# Variants of a nanobody against a DUF1934 domain-containing protein

Target sequence: MENIKIKLTSKITQEDQSATFSRTGFGTIEQLDNGFRVNYQEENKNGNVPVKLLIKPKELVMQRGKIEDNDYTMMKFEPGEKKNCRIIAHSKIMDLTSVTNKLDFSGEIGENMQLNVEYDLFSGLYLVGNYAIKIDFYH

Starting nanobody: QLQLVESGGGLVQAGGSMRLSCAASGSTGFYVSGWHRQAPGKQRELVAAILVGEEIYDDSVKGRFTISRDNTKNTVYLQMNSLKVEDTAVYYCARWYVLDSDDTYWGQGTQVTVSS

Predicted complex (target, then binder):
Amino acid sequence: MENIKIKLTSKITQEDQSATFSRTGFGTIEQLDNGFRVNYQEENKNGNVPVKLLIKPKELVMQRGKIEDNDYTMMKFEPGEKKNCRIIAHSKIMDLTSVTNKLDFSGEIGENMQLNVEYDLFSGLYLVGNYAIKIDFYH
Amino acid sequence: QLQLVESGGGLVQAGGSMRLSCAASGSTGFYVSGWHRQAPGKQRELVAAILVGEEIYDDSVKGRFTISRDNTKNTVYLQMNSLKVEDTAVYYCARWYVLDSDDTYWGQGTQVTVSS
């Protein structure tokens, strides 16, 4: 289990509009048999938010916040599959669908590592947006 | 950068109807748009929300309130029917990114008063 710093950059696009986000954090990375487990605290203006990543060759699970809080996200990504995602915001549940276009992870523990995820998010049949997430991990 | 302006509040008799409007500057496609309310001495609570084509209501207003959106005017509406005295509150328009509600944008609020 190694200490790391995180930089997350996310770009959202829908039609001719776009928005970008940048987040930083600190936490740990652990090697698993076929992937990595990351636990980090995302720095936020309202205090730190816990984030958990389970990184596998063809699967990513990203959990942000705590389910008992009013703000929680469970995102699942698997290229070639539609995955159910659950968002809790303002104490209300929204179940959305991810369609993953790219899932790449590179680097080894002790080196700089990078995770790239590109996906479409749907509410029913309606496109919420196209997302591009890059997460850099620094030792 | 994103600014929200509510209008349409005021005084109404119980059983009456009222429509609130929330005009926004900026993008609408990847925000959840919602209405919250805060009665005196109470916590602010979500009343209704809309994301693209999905609508969410608090159980206390379901069947009486309708949230809707006009993307061409970048405006969200709350149609309130069969109003009750307990609907009296300051109503706030809100917007947040679906994956990050920590950065919720709030309007100034508009008073709705329901008299018996």

The site on this DUF1934 domain-containing protein was mostly strands, plus a loop carrying His90, Lys92 and Met94. The nanobody's CDR1 lay near target Gln14 and Gln17, CDR2 met Tyr126 and Val128, and framework residues gathered around His90. CDR3 spanned hydrophobic residues such as Phe21 and Ile87 and a charged area around Arg23 and Arg64.

All structures and outcomes here were computed, not measured. Numbering is sequential along each chain, and "the template" means the best design at that point.

1. The mutant bearing Ser27His, Gly53Met and Glu54Lys was predicted to outperform the starting template. His27 kept the hydrogen bond to target Gln17 and added packing there, Met53 settled against target Tyr126, and Lys54 largely gave up the contact with target Ser123. Extra packing may have helped, though no single change could be credited. This became the template.

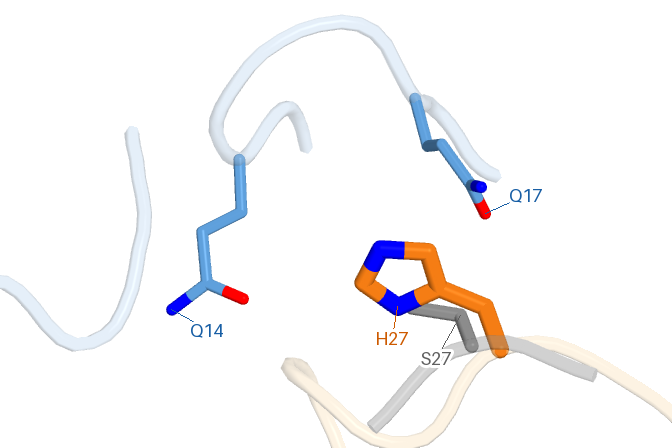
Ser27His beside target Gln14 and Gln17, with the old side chain gray, the new one orange and target residues blue. Only one of the repeated predictions is pictured each time, with dashes for its possible hydrogen bonds; the text counts only contacts that most of the models share.

2. Gly29Ser left the modelled hold on the target about as it was. Ser29 leaned on target Gln14 and hydrogen-bonded to Gln17, but binder His27 lost its own bond to Gln17. That looked like an even trade, and the template stayed.

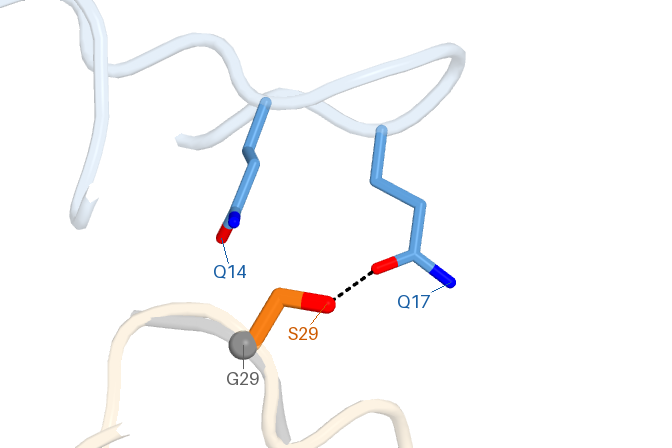
Gly29Ser with target Gln14 and Gln17.

3. After Leu51Tyr, Val52Leu and Thr104Ala, the predicted interface was far less stable. In CDR2, Tyr51 exchanged target Leu96 for Met94 and Ser123, while Leu52 lost Val128. Ala104 lacked the hydroxyl that had bonded to target His90, and binder His36 also let go of that histidine. Either region could have caused the drop.

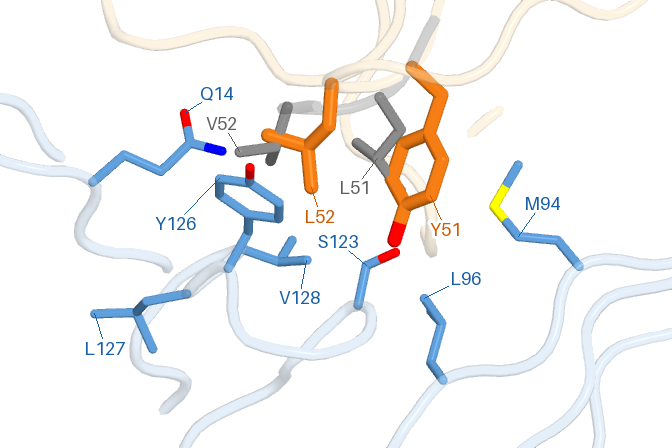
Leu51Tyr and Val52Leu among target Met94, Leu96, Ser123, Tyr126 and Val128.

4. With Leu99Gly, Asp100Gly and Ser101Tyr installed, the mutant was expected to be a far inferior binder. Leu99 had packed against target Met75, Ile87, Leu121 and Tyr131, and Asp100 had paired with Arg23 and Arg64. The glycines surrendered nearly all of this and probably made CDR3 floppier. Tyr101 found new partners, including target Leu8 and Glu42, but lost the hydrogen bond to Asp71.

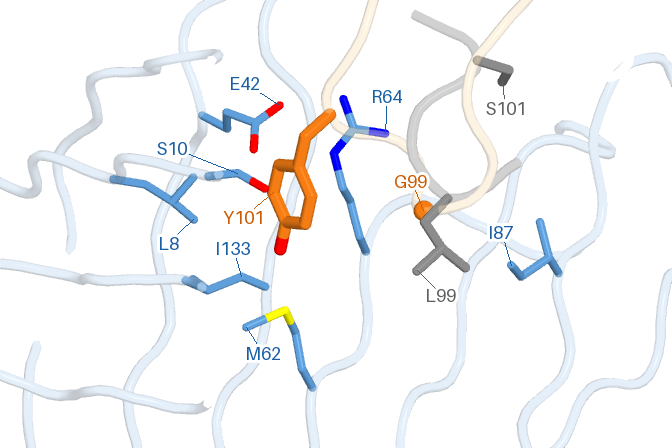
Ser101Tyr and Leu99Gly near target Leu8, Glu42, Arg64 and Ile87, with the old binder overlaid on the new pose.

5. Asp100Arg came out ahead of the template in the predictions. It gave up salt bridges to target Arg23 and Arg64 and put a positive charge beside both. In return, Arg100 lay against Phe21 and Arg64 and paired with Glu42. The longer side chain's packing and new partner plausibly outweighed the repulsion, so nearby charges alone would have been a poor guide. The change was carried forward.

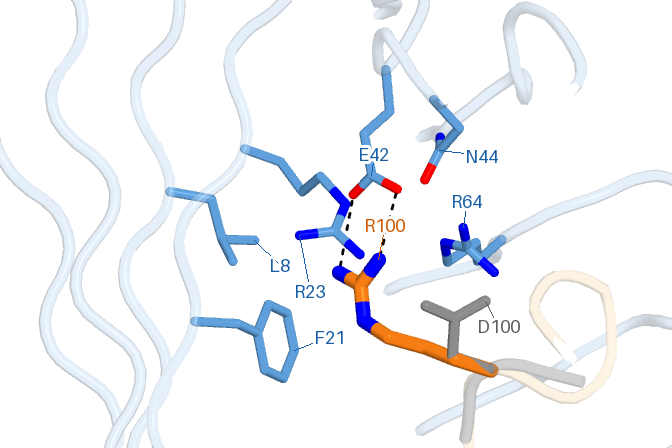
Asp100Arg with target Phe21, Arg23, Glu42 and Arg64.

6. The mutant bearing Leu51Phe, Trp96Thr and Asp103Arg was predicted to underperform the template by a wide margin. Phe51 reached target Ile87 and Met94, Thr96 replaced ring packing against His90 with a hydrogen bond, and Arg103 paired with Asp71 instead of Arg23. The whole pose shifted, and binder Asp58 lost its salt bridge to target Lys92, so blame was hard to assign.

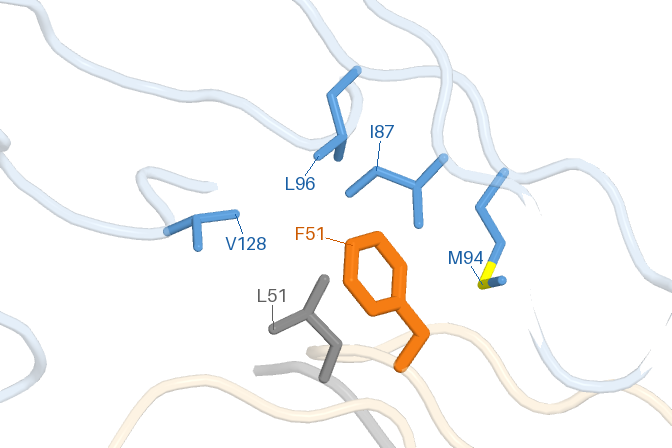
Leu51Phe with target Ile87, Met94, Leu96 and Val128.

7. Trp96His left the computed hold far looser. The tryptophan, at the base of CDR3, had rested on target Ala89 and His90. The mutant could not be placed reliably, so its contacts were unknown, but the smaller, more polar ring probably could not fill the indole's space.

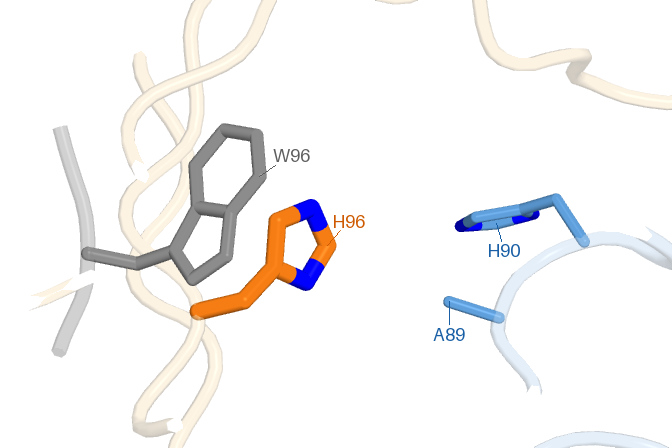
Trp96His beside target Ala89 and His90.

8. The modelled interface after Leu51Lys was much less stable. Leucine had sat against target Leu96 and Val128, whereas lysine reached only Met94, and neighboring binder Val52 lost Val128 too. The likely cost was putting a charged group into a hydrophobic patch.

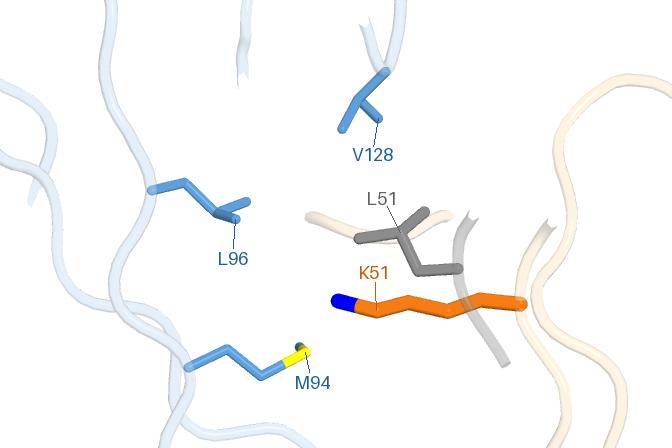
Leu51Lys with target Met94, Leu96 and Val128.

9. With Leu51Phe and Asp103Asn installed, the mutant was predicted to be a roughly equivalent binder and was not kept. Phe51 lost target Leu96 but retained hydrophobic contact with Val128. Asn103 replaced the salt bridge to target Arg23 with hydrogen bonds to Arg23 and Asn44. This suggested that Phe51 alone did not explain mutant 6.

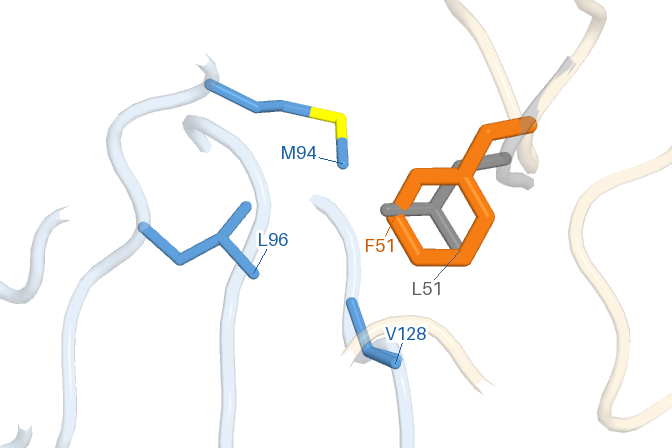
Leu51Phe beside target Met94, Leu96 and Val128.

10. Met53Trp came out about level with the template in the calculations. The indole kept target Tyr126, added Ser123 and Val128, and hydrogen-bonded to Ser123. However, binder Leu51 and Val52 both lost Val128, so the larger residue seemed to gain at its neighbors' expense.

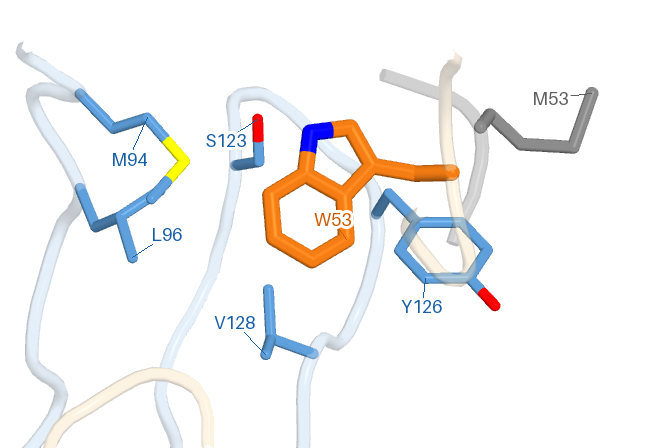
Met53Trp with target Ser123, Tyr126 and Val128.

11. The mutant bearing Tyr97Phe, Arg100Lys and Asp103Tyr was predicted to underperform the template. Lys100 preserved the salt bridge to target Glu42 but not arginine's packing against Phe21 and Arg64. Phe97 traded target Ala19 for Phe21, and Tyr103 swapped the Arg23 salt bridge for hydrogen bonds and packing. Lost packing at position 100 was a plausible cause, though not an isolated one.

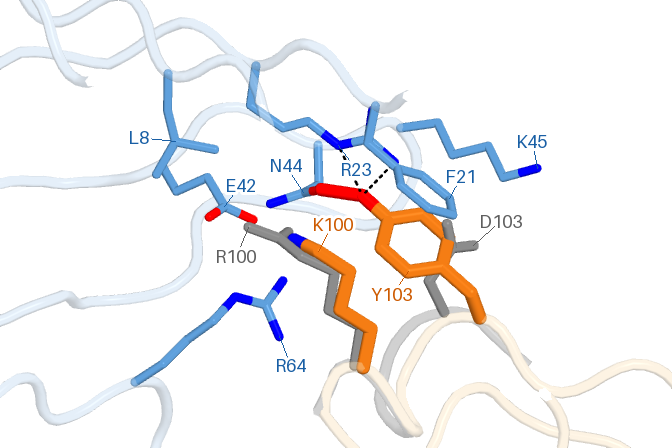
Arg100Lys and Asp103Tyr near target Phe21, Arg23, Glu42, Asn44 and Arg64.

12. Met53Gly and Arg100Tyr together made the predicted hold tighter. Tyr100 lost the salt bridge to target Glu42 but lay against Phe21, Arg23 and Arg64, presumably offering packing without charge repulsion. The restored Gly53 only grazed target Tyr126, while new backbone hydrogen bonds linked binder Val52 to target Ser123 and binder Ser101 to target His90. Either change could have contributed, and both entered the template.

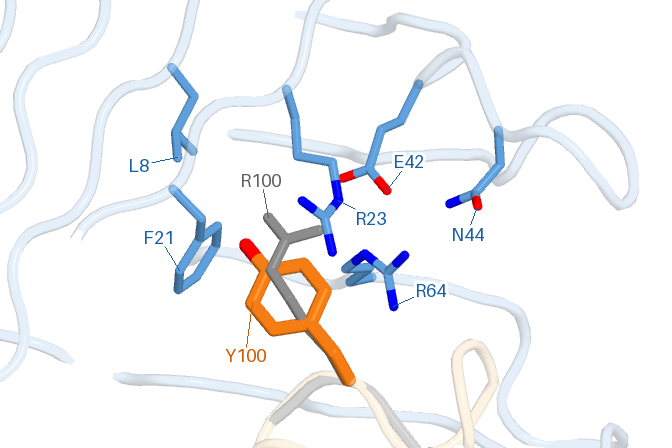
Arg100Tyr with target Phe21, Arg23, Glu42 and Arg64.

13. After Phe30Trp, the computed interface was about as stable as before. Tryptophan covered the same target residues between Ile12 and Ala19 and added Thr13. Phenylalanine apparently already supplied what this surface could use, and it stayed.

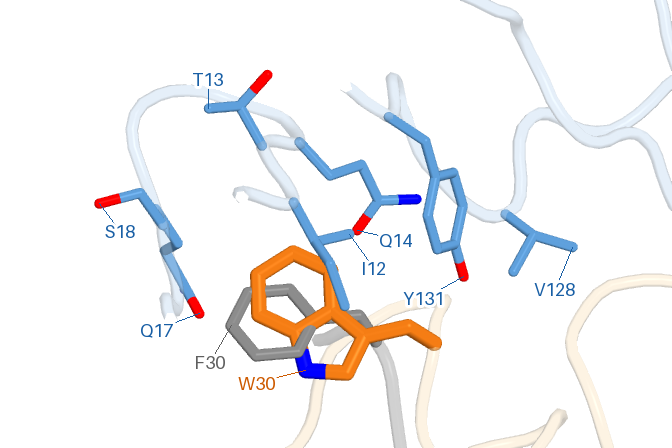
Phe30Trp along target Ile12, Thr13, Gln14, Gln17 and Ser18.

14. With Thr28Phe, Asp58Leu and Ser101Gly installed, the mutant was expected to be a much poorer binder. Leu58 could not keep the salt bridge to target Lys92, and Gly101 lost serine's links to Asp71, Ala89 and His90. New backbone hydrogen bonds, from Phe28 to target Gln17 and Gly101 to target Arg23, apparently did not compensate.

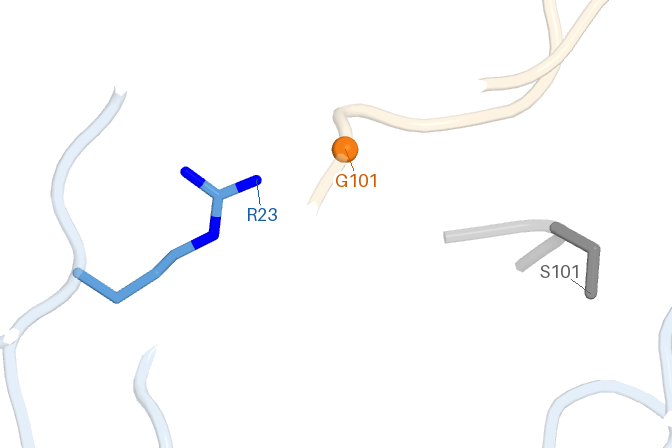
Ser101Gly near target Arg23, with the old binder overlaid on the new pose.

15. Gly29Ser, tried again on the newer template, was predicted to come out about level. This time serine only brushed target Gln14 and Val128, engaging the surface about as little as glycine had.

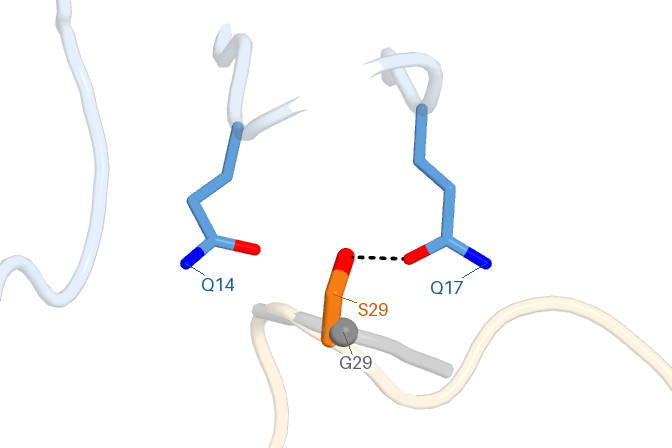
Gly29Ser near target Gln14 and Gln17.

16. The mutant bearing Thr28Tyr, Gly53Thr and Asp102His fell far short of the template in the predictions. Tyr28 and Thr53 hardly reached the target, and binder Val52 lost its backbone bond to target Ser123. His102 gained contacts with target Asn46 and Val49 but forfeited the salt bridge to Arg64. Either loss might have mattered.

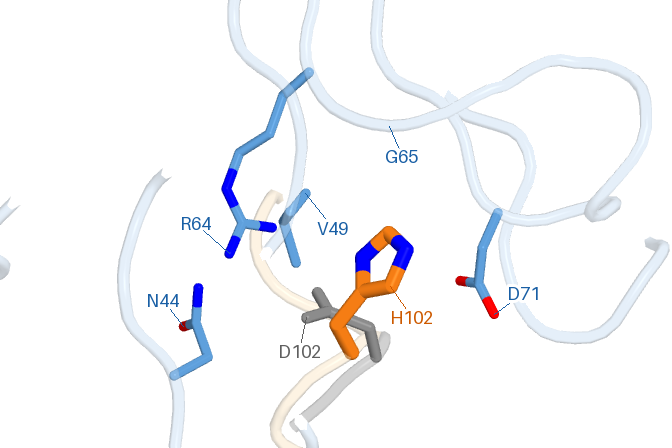
Asp102His with target Val49, Arg64 and Asp71.

The best design overall was mutant 12, predicted to be far better than the start. It carried Ser27His, Glu54Lys and Asp100Tyr, with position 53 back at glycine.

Final sequence: QLQLVESGGGLVQAGGSMRLSCAASGHTGFYVSGWHRQAPGKQRELVAAILVGKEIYDDSVKGRFTISRDNTKNTVYLQMNSLKVEDTAVYYCARWYVLYSDDTYWGQGTQVTVSS

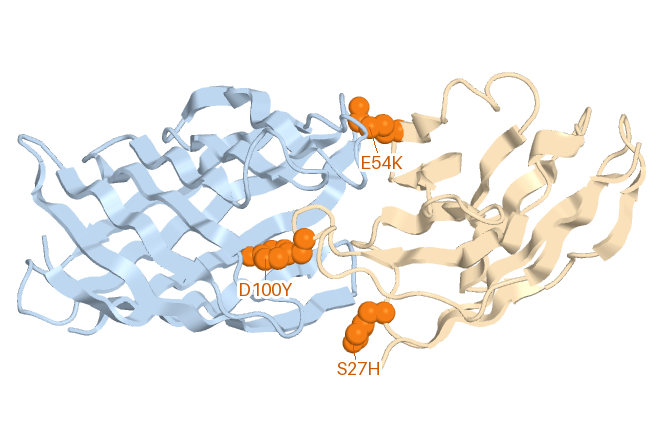
The final complex, with the target pale blue, the binder pale orange and side chains differing from the start as orange spheres.

The predictions favored a large side chain at binder position 100 that packed against target Phe21 and Arg64. Arginine beat aspartate directly, and the best design had tyrosine. They also favored tryptophan at 96 against target Ala89 and His90, and a hydrophobic residue at 51 facing the Leu96 and Val128 patch.

Less directly, combined changes argued for keeping binder Leu99 in its hydrophobic cluster, Asp58 and Asp102 paired with target Lys92 and Arg64, and the small hydroxyl residues Ser101 and Thr104 bonded to target Asp71 and His90. Binder His27 and Lys54 were never tested separately, and extra bulk alone at 29, 30 or 53 brought no predicted gain. The changes to avoid were lysine at 51, a smaller residue at 96 and, probably, glycines replacing CDR3 contact residues.